The starting design is a 73-residue minibinder set against a lysozyme from Parcubacteria group bacterium ADurb.Bin216. All structures and binding effects described here come from a prediction model, and none has been measured in a laboratory.

Target sequence: MSFREINKEGLGIIKTYEGLELERYKCPGGVWTIGYGNTSNAMKFRKITKEQAEDFLQEDLHEVYRYLSLITRNIPLNGNQWSALVSFVFNIGIGAFINSTMLRKLKALDYEGASREFGKWVYSKGKKLDGLIKRREAERSLFLKEEVTDGKE

Starting binder sequence: MGEINEERLRAMTAEELADLIEELRRAAVRNAEDFLRKLAEGEFGPDPEDDPSDGPAVMAEVIDYVAEFLAAK

Here is the predicted structure of the unmutated complex.
Amino acid sequence: MSFREINKEGLGIIKTYEGLELERYKCPGGVWTIGYGNTSNAMKFRKITKEQAEDFLQEDLHEVYRYLSLITRNIPLNGNQWSALVSFVFNIGIGAFINSTMLRKLKALDYEGASREFGKWVYSKGKKLDGLIKRREAERSLFLKEEVTDGKE
Amino acid sequence: MGEINEERLRAMTAEELADLIEELRRAAVRNAEDFLRKLAEGEFGPDPEDDPSDGPAVMAEVIDYVAEFLAAK
Repeated sequence: MSFREINKEGLGIIKTYEGLELERYKCPGGVWTIGYGNTSNAMKFRKITKEQAEDFLQEDLHEVYRYLSLITRNIPLNGNQWSALVSFVFNIGIGAFINSTMLRKLKALDYEGASREFGKWVYSKGKKLDGLIKRREAERSLFLKEEVTDGKE
Repeated sequence: MGEINEERLRAMTAEELADLIEELRRAAVRNAEDFLRKLAEGEFGPDPEDDPSDGPAVMAEVIDYVAEFLAAK
């Protein structure tokens, strides 16, 4: 069974802002992490290969695709909008997304209003982080990007 | 999006649909607990715009949607 996948630009955002760590490390929030932000395998493996990091990333992405496709089932999304939301949800989590003003605006088909919500999600542990600001700007920019109309997108 | 979901859900067996509903129910509880914990800890900053009742309602709608496909089997 296949899902709508993130495009290359969206995947690039995830890889840029999650970073790649081939050895597990404890993130500032106290959670063991490995690969591209993976937590489910960080206690199973002390070190991984890049291929394993890619596999773990795909597993995490499939979980996002699964939930996001059902949640947004009645919301028309182009490939850039879809990919921006996948990157966003990958980072903030489904729980935060389903409670968000962004989702409420998307359900009302207020795409411009939804796009302005990205910039609000810049805190971690109560602190405003520059890395999150930059990531949200990249995600908003992708969300607003016009699709190429050559029939391949 | 709905057309891709419909094709996928119609292709699932009754057992697969029931398993998905059970997983969605577990996810709904897990997501609600996680969100409330993070909200109480101030994870989202000083002015969270979110309503903690929205998430459970969204998940209930998703579960009902999938359950329609199970009922059609």

The binder has three helices. The second and third lie against the target's Y67, L70, I71 and the stretch from G95 to N99, while the long loop between them reaches the target's W121 to G126. The binder's N-terminal end sits near the target's own. Every replacement is made in the binder, and each mutant is compared with the baseline, the best design up to that point.

## Positions 5 and 35

What happens when N5E is combined with F35L?

The mutant is predicted to bind more weakly. N5, just before helix 1, hydrogen-bonds to the target's S69, whereas glutamate only rests against S69 and L70. In helix 2, F35 covers the target's G95, A96 and N99, but leucine reaches only N99. Either loss could be responsible.

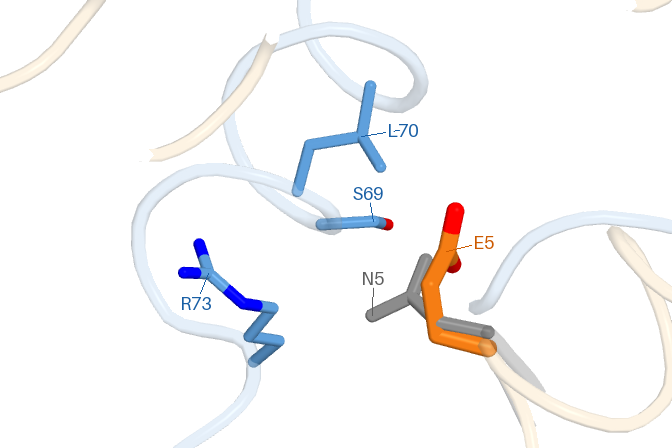
N5E near the target's S69, L70 and R73, with the old side chain gray, the new one orange and target residues blue. The close-ups each come from a single predicted structure, whose polar contacts are dashed; some don't hold up in repeat predictions, and the text doesn't count them.

## Positions 9 and 55

How does a mutant with L9F and G55V fare?

It ranks far lower. F9 in helix 1 gains contact with the target's L70, but valine in helix 3 loses the backbone hydrogen bonds G55 makes with the target's I98 and N99. A branched side chain probably prevents the close approach that glycine allows, though the pairing leaves this unproven.

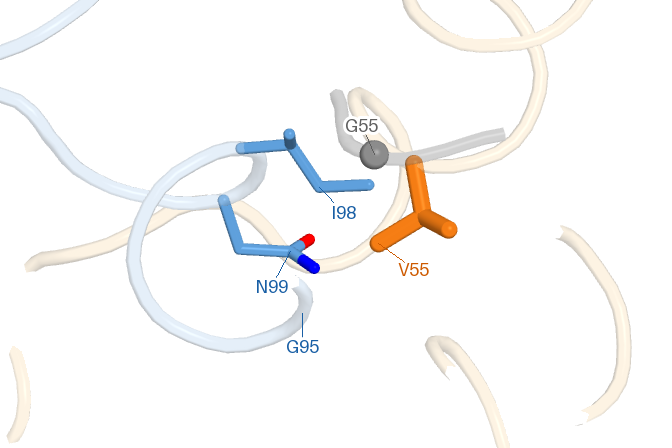
G55V beside the target's G95, I98 and N99.

## Positions 23 and 43

What follows from E23R together with E43P?

A large predicted loss follows. E23 in helix 2 forms a salt bridge with the target's R66 and a hydrogen bond with Y67, despite the like-charged E63 nearby. Arginine pairs with E63 instead, but faces R66's positive charge and loses the Y67 bond. In the loop, proline gives up E43's bond to the target's K125 backbone, and neighboring G42 lets go of the target's G126.

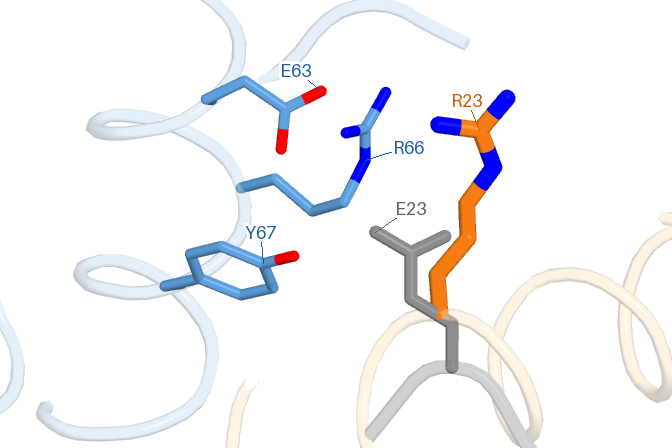
E23R with the target's E63, R66 and Y67.

## Positions 35 and 55

How do F35V and G55D affect binding?

The mutant is expected to be a much weaker binder. Valine makes none of F35's contacts. D55 finds a salt bridge with the target's K107, but glycine's backbone bonds to I98 and N99 vanish and the binder shifts position. The new charge pair seems a poor trade for the original close fit.

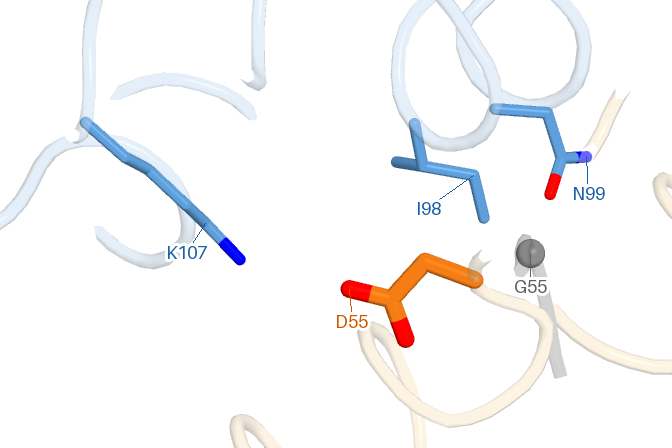
G55D with the target's I98, N99 and K107, the old binder laid onto the new pose.

## Position 20

What does L20Q do on its own?

Predicted binding is essentially unchanged. Leucine and glutamine alike only graze the target's R66, so this helix 2 site appears peripheral enough to accept a polar side chain. L20 stays.

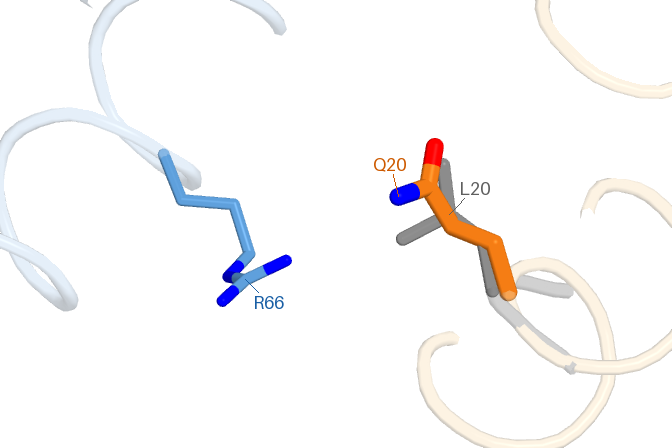
L20Q beside the target's R66.

## Positions 23 and 61

Where does a mutant with E23D and E61Y rank?

It ranks lower. The shorter aspartate keeps the salt bridge to the target's R66 but loses the hydrogen bond to Y67. In helix 3, tyrosine gives up E61's salt bridge with the target's K107 and merely brushes R73. This mutant alone cannot separate the two effects.

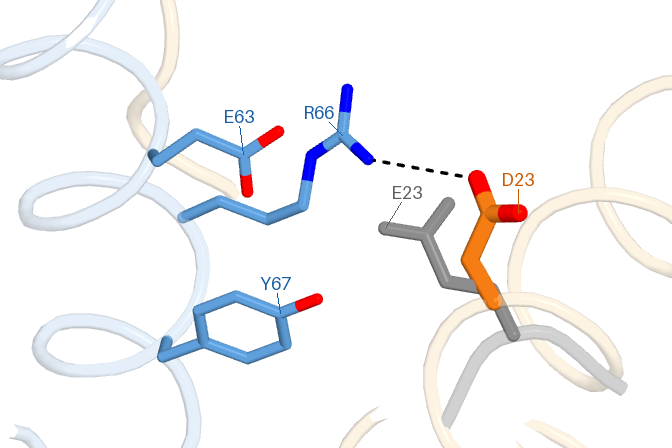
E23D with the target's E63, R66 and Y67.

## Position 23

What is the effect of E23P?

The mutant is much less likely to bind, by the model. Proline makes neither the salt bridge to the target's R66 nor the bond to Y67, and it may also distort helix 2. Arginine, aspartate and proline all lose the Y67 bond, suggesting that glutamate's reach matters as well as its charge.

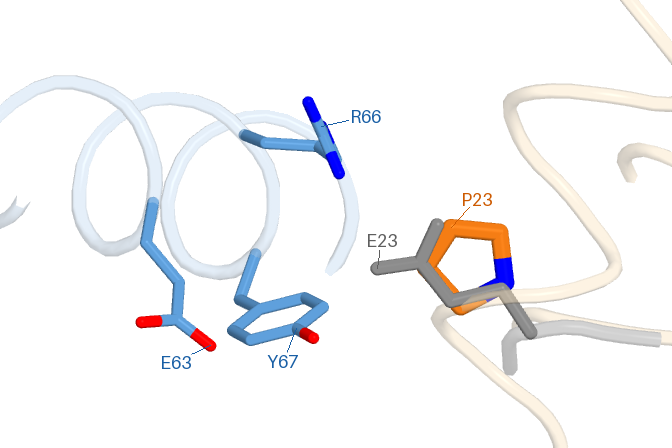
E23P with the target's E63, R66 and Y67.

## Positions 50 and 62

What comes of pairing D50I with V62W?

The result is a large predicted loss. V62 in helix 3 nestles against the target's L70 and I71. Tryptophan also reaches Y67, and I50 in the loop meets the target's W121, where aspartate only skimmed T101. The binder shifts, however, so the added bulk may be more than the original fit can hold.

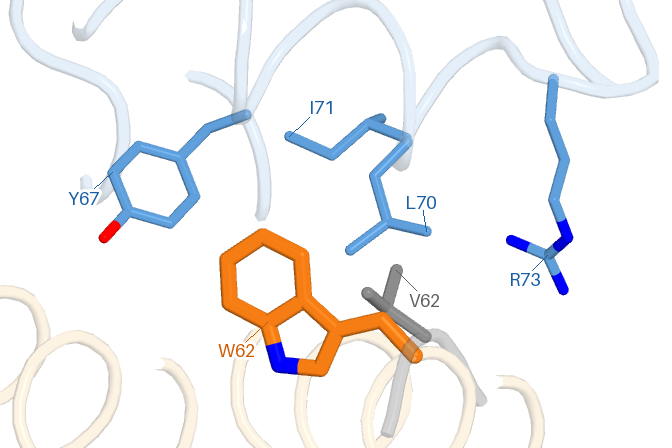
V62W among the target's Y67, L70, I71 and R73.

## Positions 44 and 49

How does the binder respond to F44Y and E49D?

It is predicted to bind more tightly, and this mutant becomes the baseline. In the loop, Y44 keeps phenylalanine's contacts with the target's A96 and W121. D49 remains near the like-charged E117 of the target, but adds a hydrogen bond to T101 and a salt bridge to K120. The shorter acid may be better placed, although neither replacement is tested alone.

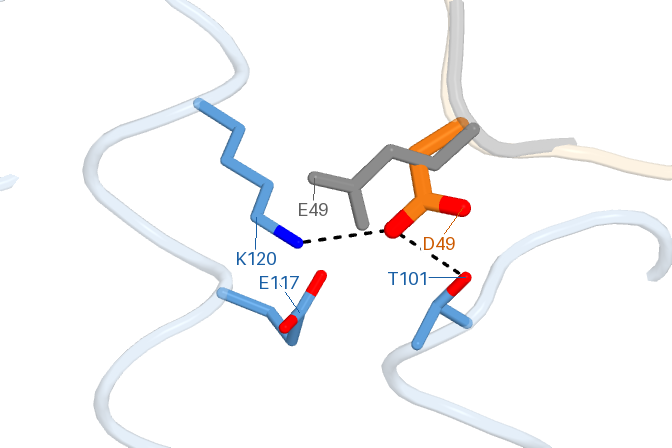
E49D with the target's T101, E117 and K120.

## Position 27

What difference does A27S make?

The ranking holds about level, so A27 stays. Serine preserves this helix 2 position's contact with the target's Y67 and adds a hydrogen bond to it. Such bonds can bring little when they merely replace bonds to water.

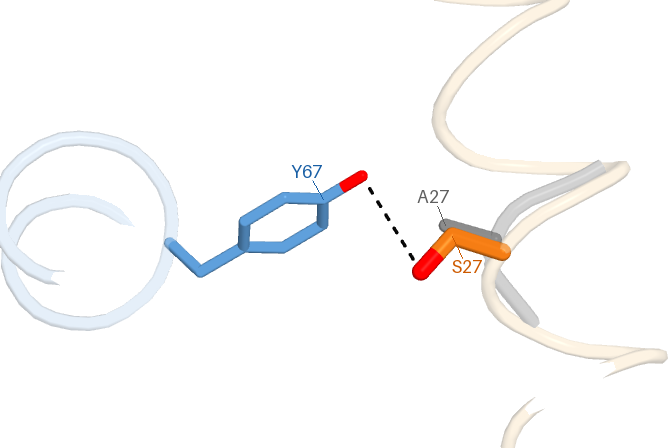
A27S against the target's Y67.

## Positions 42 and 43

What happens with G42A and E43L in the long loop?

The mutant ranks far lower, and the model cannot place it reliably. In the baseline, G42 bonds to the target's G126 backbone, while E43 touches S124 and bonds to the backbone of K125 and G126. The loop may need glycine's flexibility or glutamate's polarity, but there are no dependable new contacts to decide the matter.

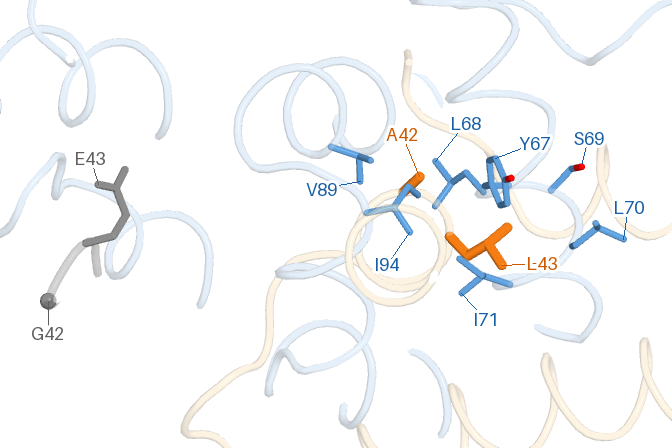
E43L and G42A, with the mutant laid onto the earlier design's pose and the target's Y67, L68, S69, L70, I71, V89 and I94 drawn.

## Position 31

How does N31F change predicted binding?

It brings a predicted gain and joins the baseline. Asparagine in helix 2 touches only the target's G95, whereas phenylalanine spans Y67, I94, G95 and I98. The ring plausibly fills a hydrophobic patch that the small polar side chain leaves open. Contacts also rearrange at the binder's N-terminal end, where E3 now meets the target's F3 and R4.

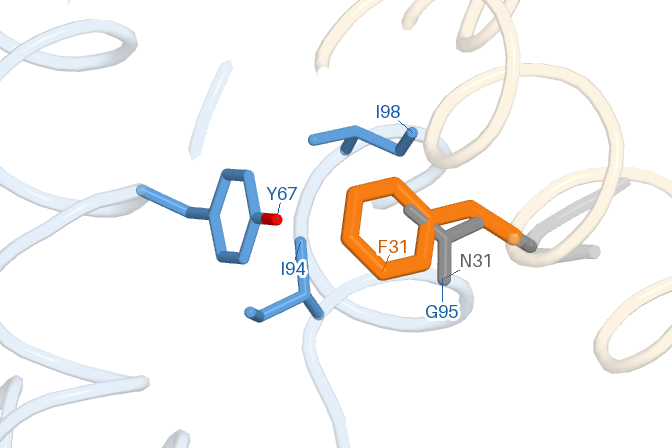
N31F among the target's Y67, I94, G95 and I98.

## Position 53

What does S53T do just before helix 3?

Little changes in predicted binding, and S53 remains. Threonine keeps serine's bonds to the backbone of the target's N99 and S100, and adds contacts with L103 and R104. The shared bonds may be what matters here.

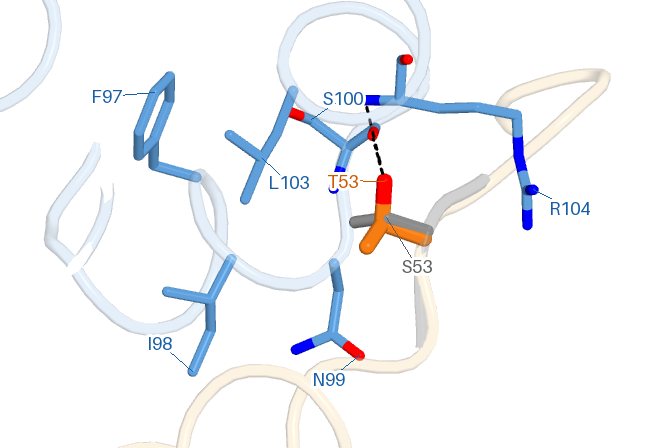
S53T with the target's F97, I98, N99, S100, L103 and R104.

## Positions 8 and 45

How do R8I and G45L fare together?

The mutant is expected to be a weaker binder. R8 in helix 1 touches the target's M1 and lies near the like-charged R66. Isoleucine removes that repulsion and also reaches the target's S2 and F3, while L45 in the loop settles against the target's Y123, which glycine hardly meets. These local contacts do not explain the drop, though the binder's E3 loses its hold on the target's F3 and R4.

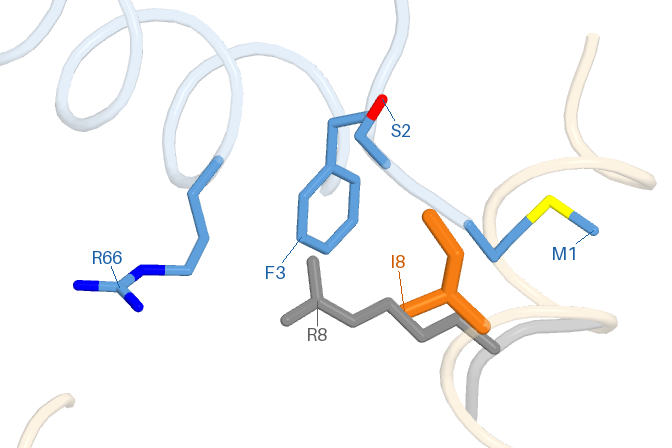
R8I with the target's M1, S2, F3 and R66.

## Positions 51 and 61

What results from D51P with E61L?

There is no clear predicted gain or loss, and the baseline stands. Proline in the loop keeps a backbone bond to the target's T101 but gives up D51's contacts with R104, including a salt bridge. Leucine drops E61's bridge to the target's K107. Both charge pairs appear dispensable, perhaps because water weakens them.

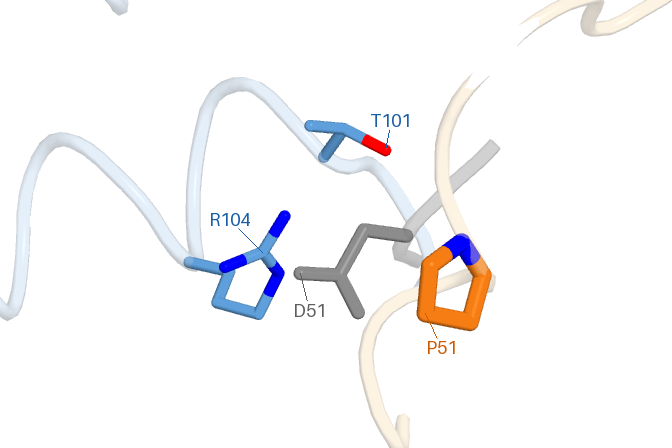
D51P near the target's T101 and R104.

## Positions 46 and 61

Where do P46N and E61A leave the design?

It ranks about the same, and neither replacement is kept. Asparagine loses P46's contact with the target's Y123, and alanine cannot bridge to K107. That bridge again looks optional, which points to E23D as the likelier cause of the earlier drop alongside E61Y.

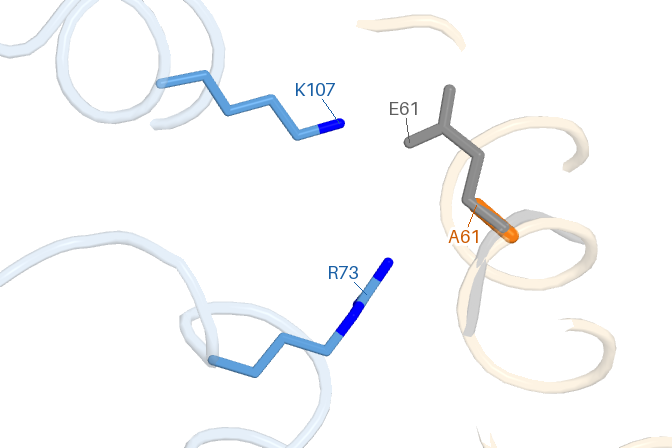
E61A with the target's R73 and K107.

## Positions 8 and 31

What is the outcome of R8Q with F31Y?

The mutant is less likely to bind, by the model. Tyrosine touches the same target residues as F31, but its hydroxyl may be costly to bury. Glutamine keeps R8's contact with the target's M1 and adds S2, yet the binder's E3 loses its contacts with F3 and R4, as it does in the R8I mutant. Either replacement could account for the decline.

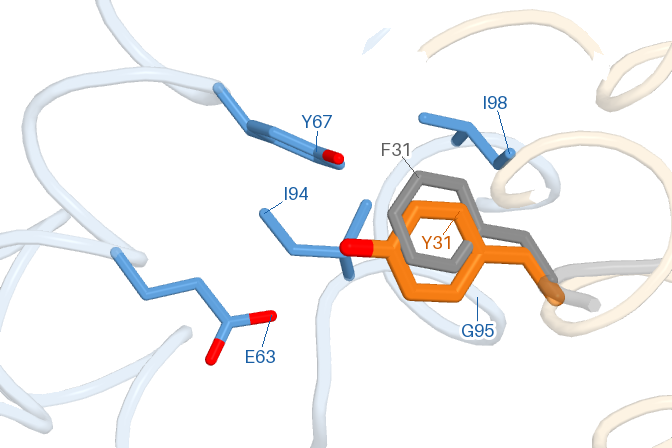
F31Y with the target's E63, Y67, I94, G95 and I98.

## What the target wants

The best design overall carries N31F, F44Y and E49D. It ranks higher than the start, and the model is confident about its interface.

Final binder sequence: MGEINEERLRAMTAEELADLIEELRRAAVRFAEDFLRKLAEGEYGPDPDDDPSDGPAVMAEVIDYVAEFLAAK

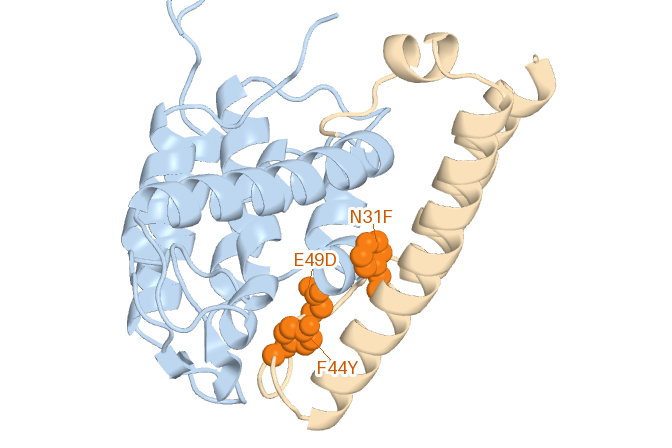
The final complex, with the target pale blue, the binder pale orange and side chains that differ from the start as orange spheres.

The predictions favor a hydrophobic core fitted to the target's Y67, L70, I71 and I94 to N99. On the binder, that means phenylalanine at 31, probably phenylalanine at 35, and a compact side chain such as valine at 62, with L24, V58 and M59 completing the surface. Around this core, they favor glutamate at 23 to reach both R66 and Y67 of the target, and glycine at 55 for close backbone bonding. In the loop, they favor keeping G42 and E43 against the target's S124 to G126, along with the pair Y44 and D49.

Binder positions 20, 27, 46, 51, 53 and 61 tolerate the modest or peripheral changes seen in the level-ranking mutants. The predictions argue against proline at 23 and, less certainly because these changes come in pairs, against shortening or reversing the charge at 23, adding a side chain at 55, shrinking 35, greatly enlarging 62 or replacing R8. Extra contacts seem to help only when the existing fit survives.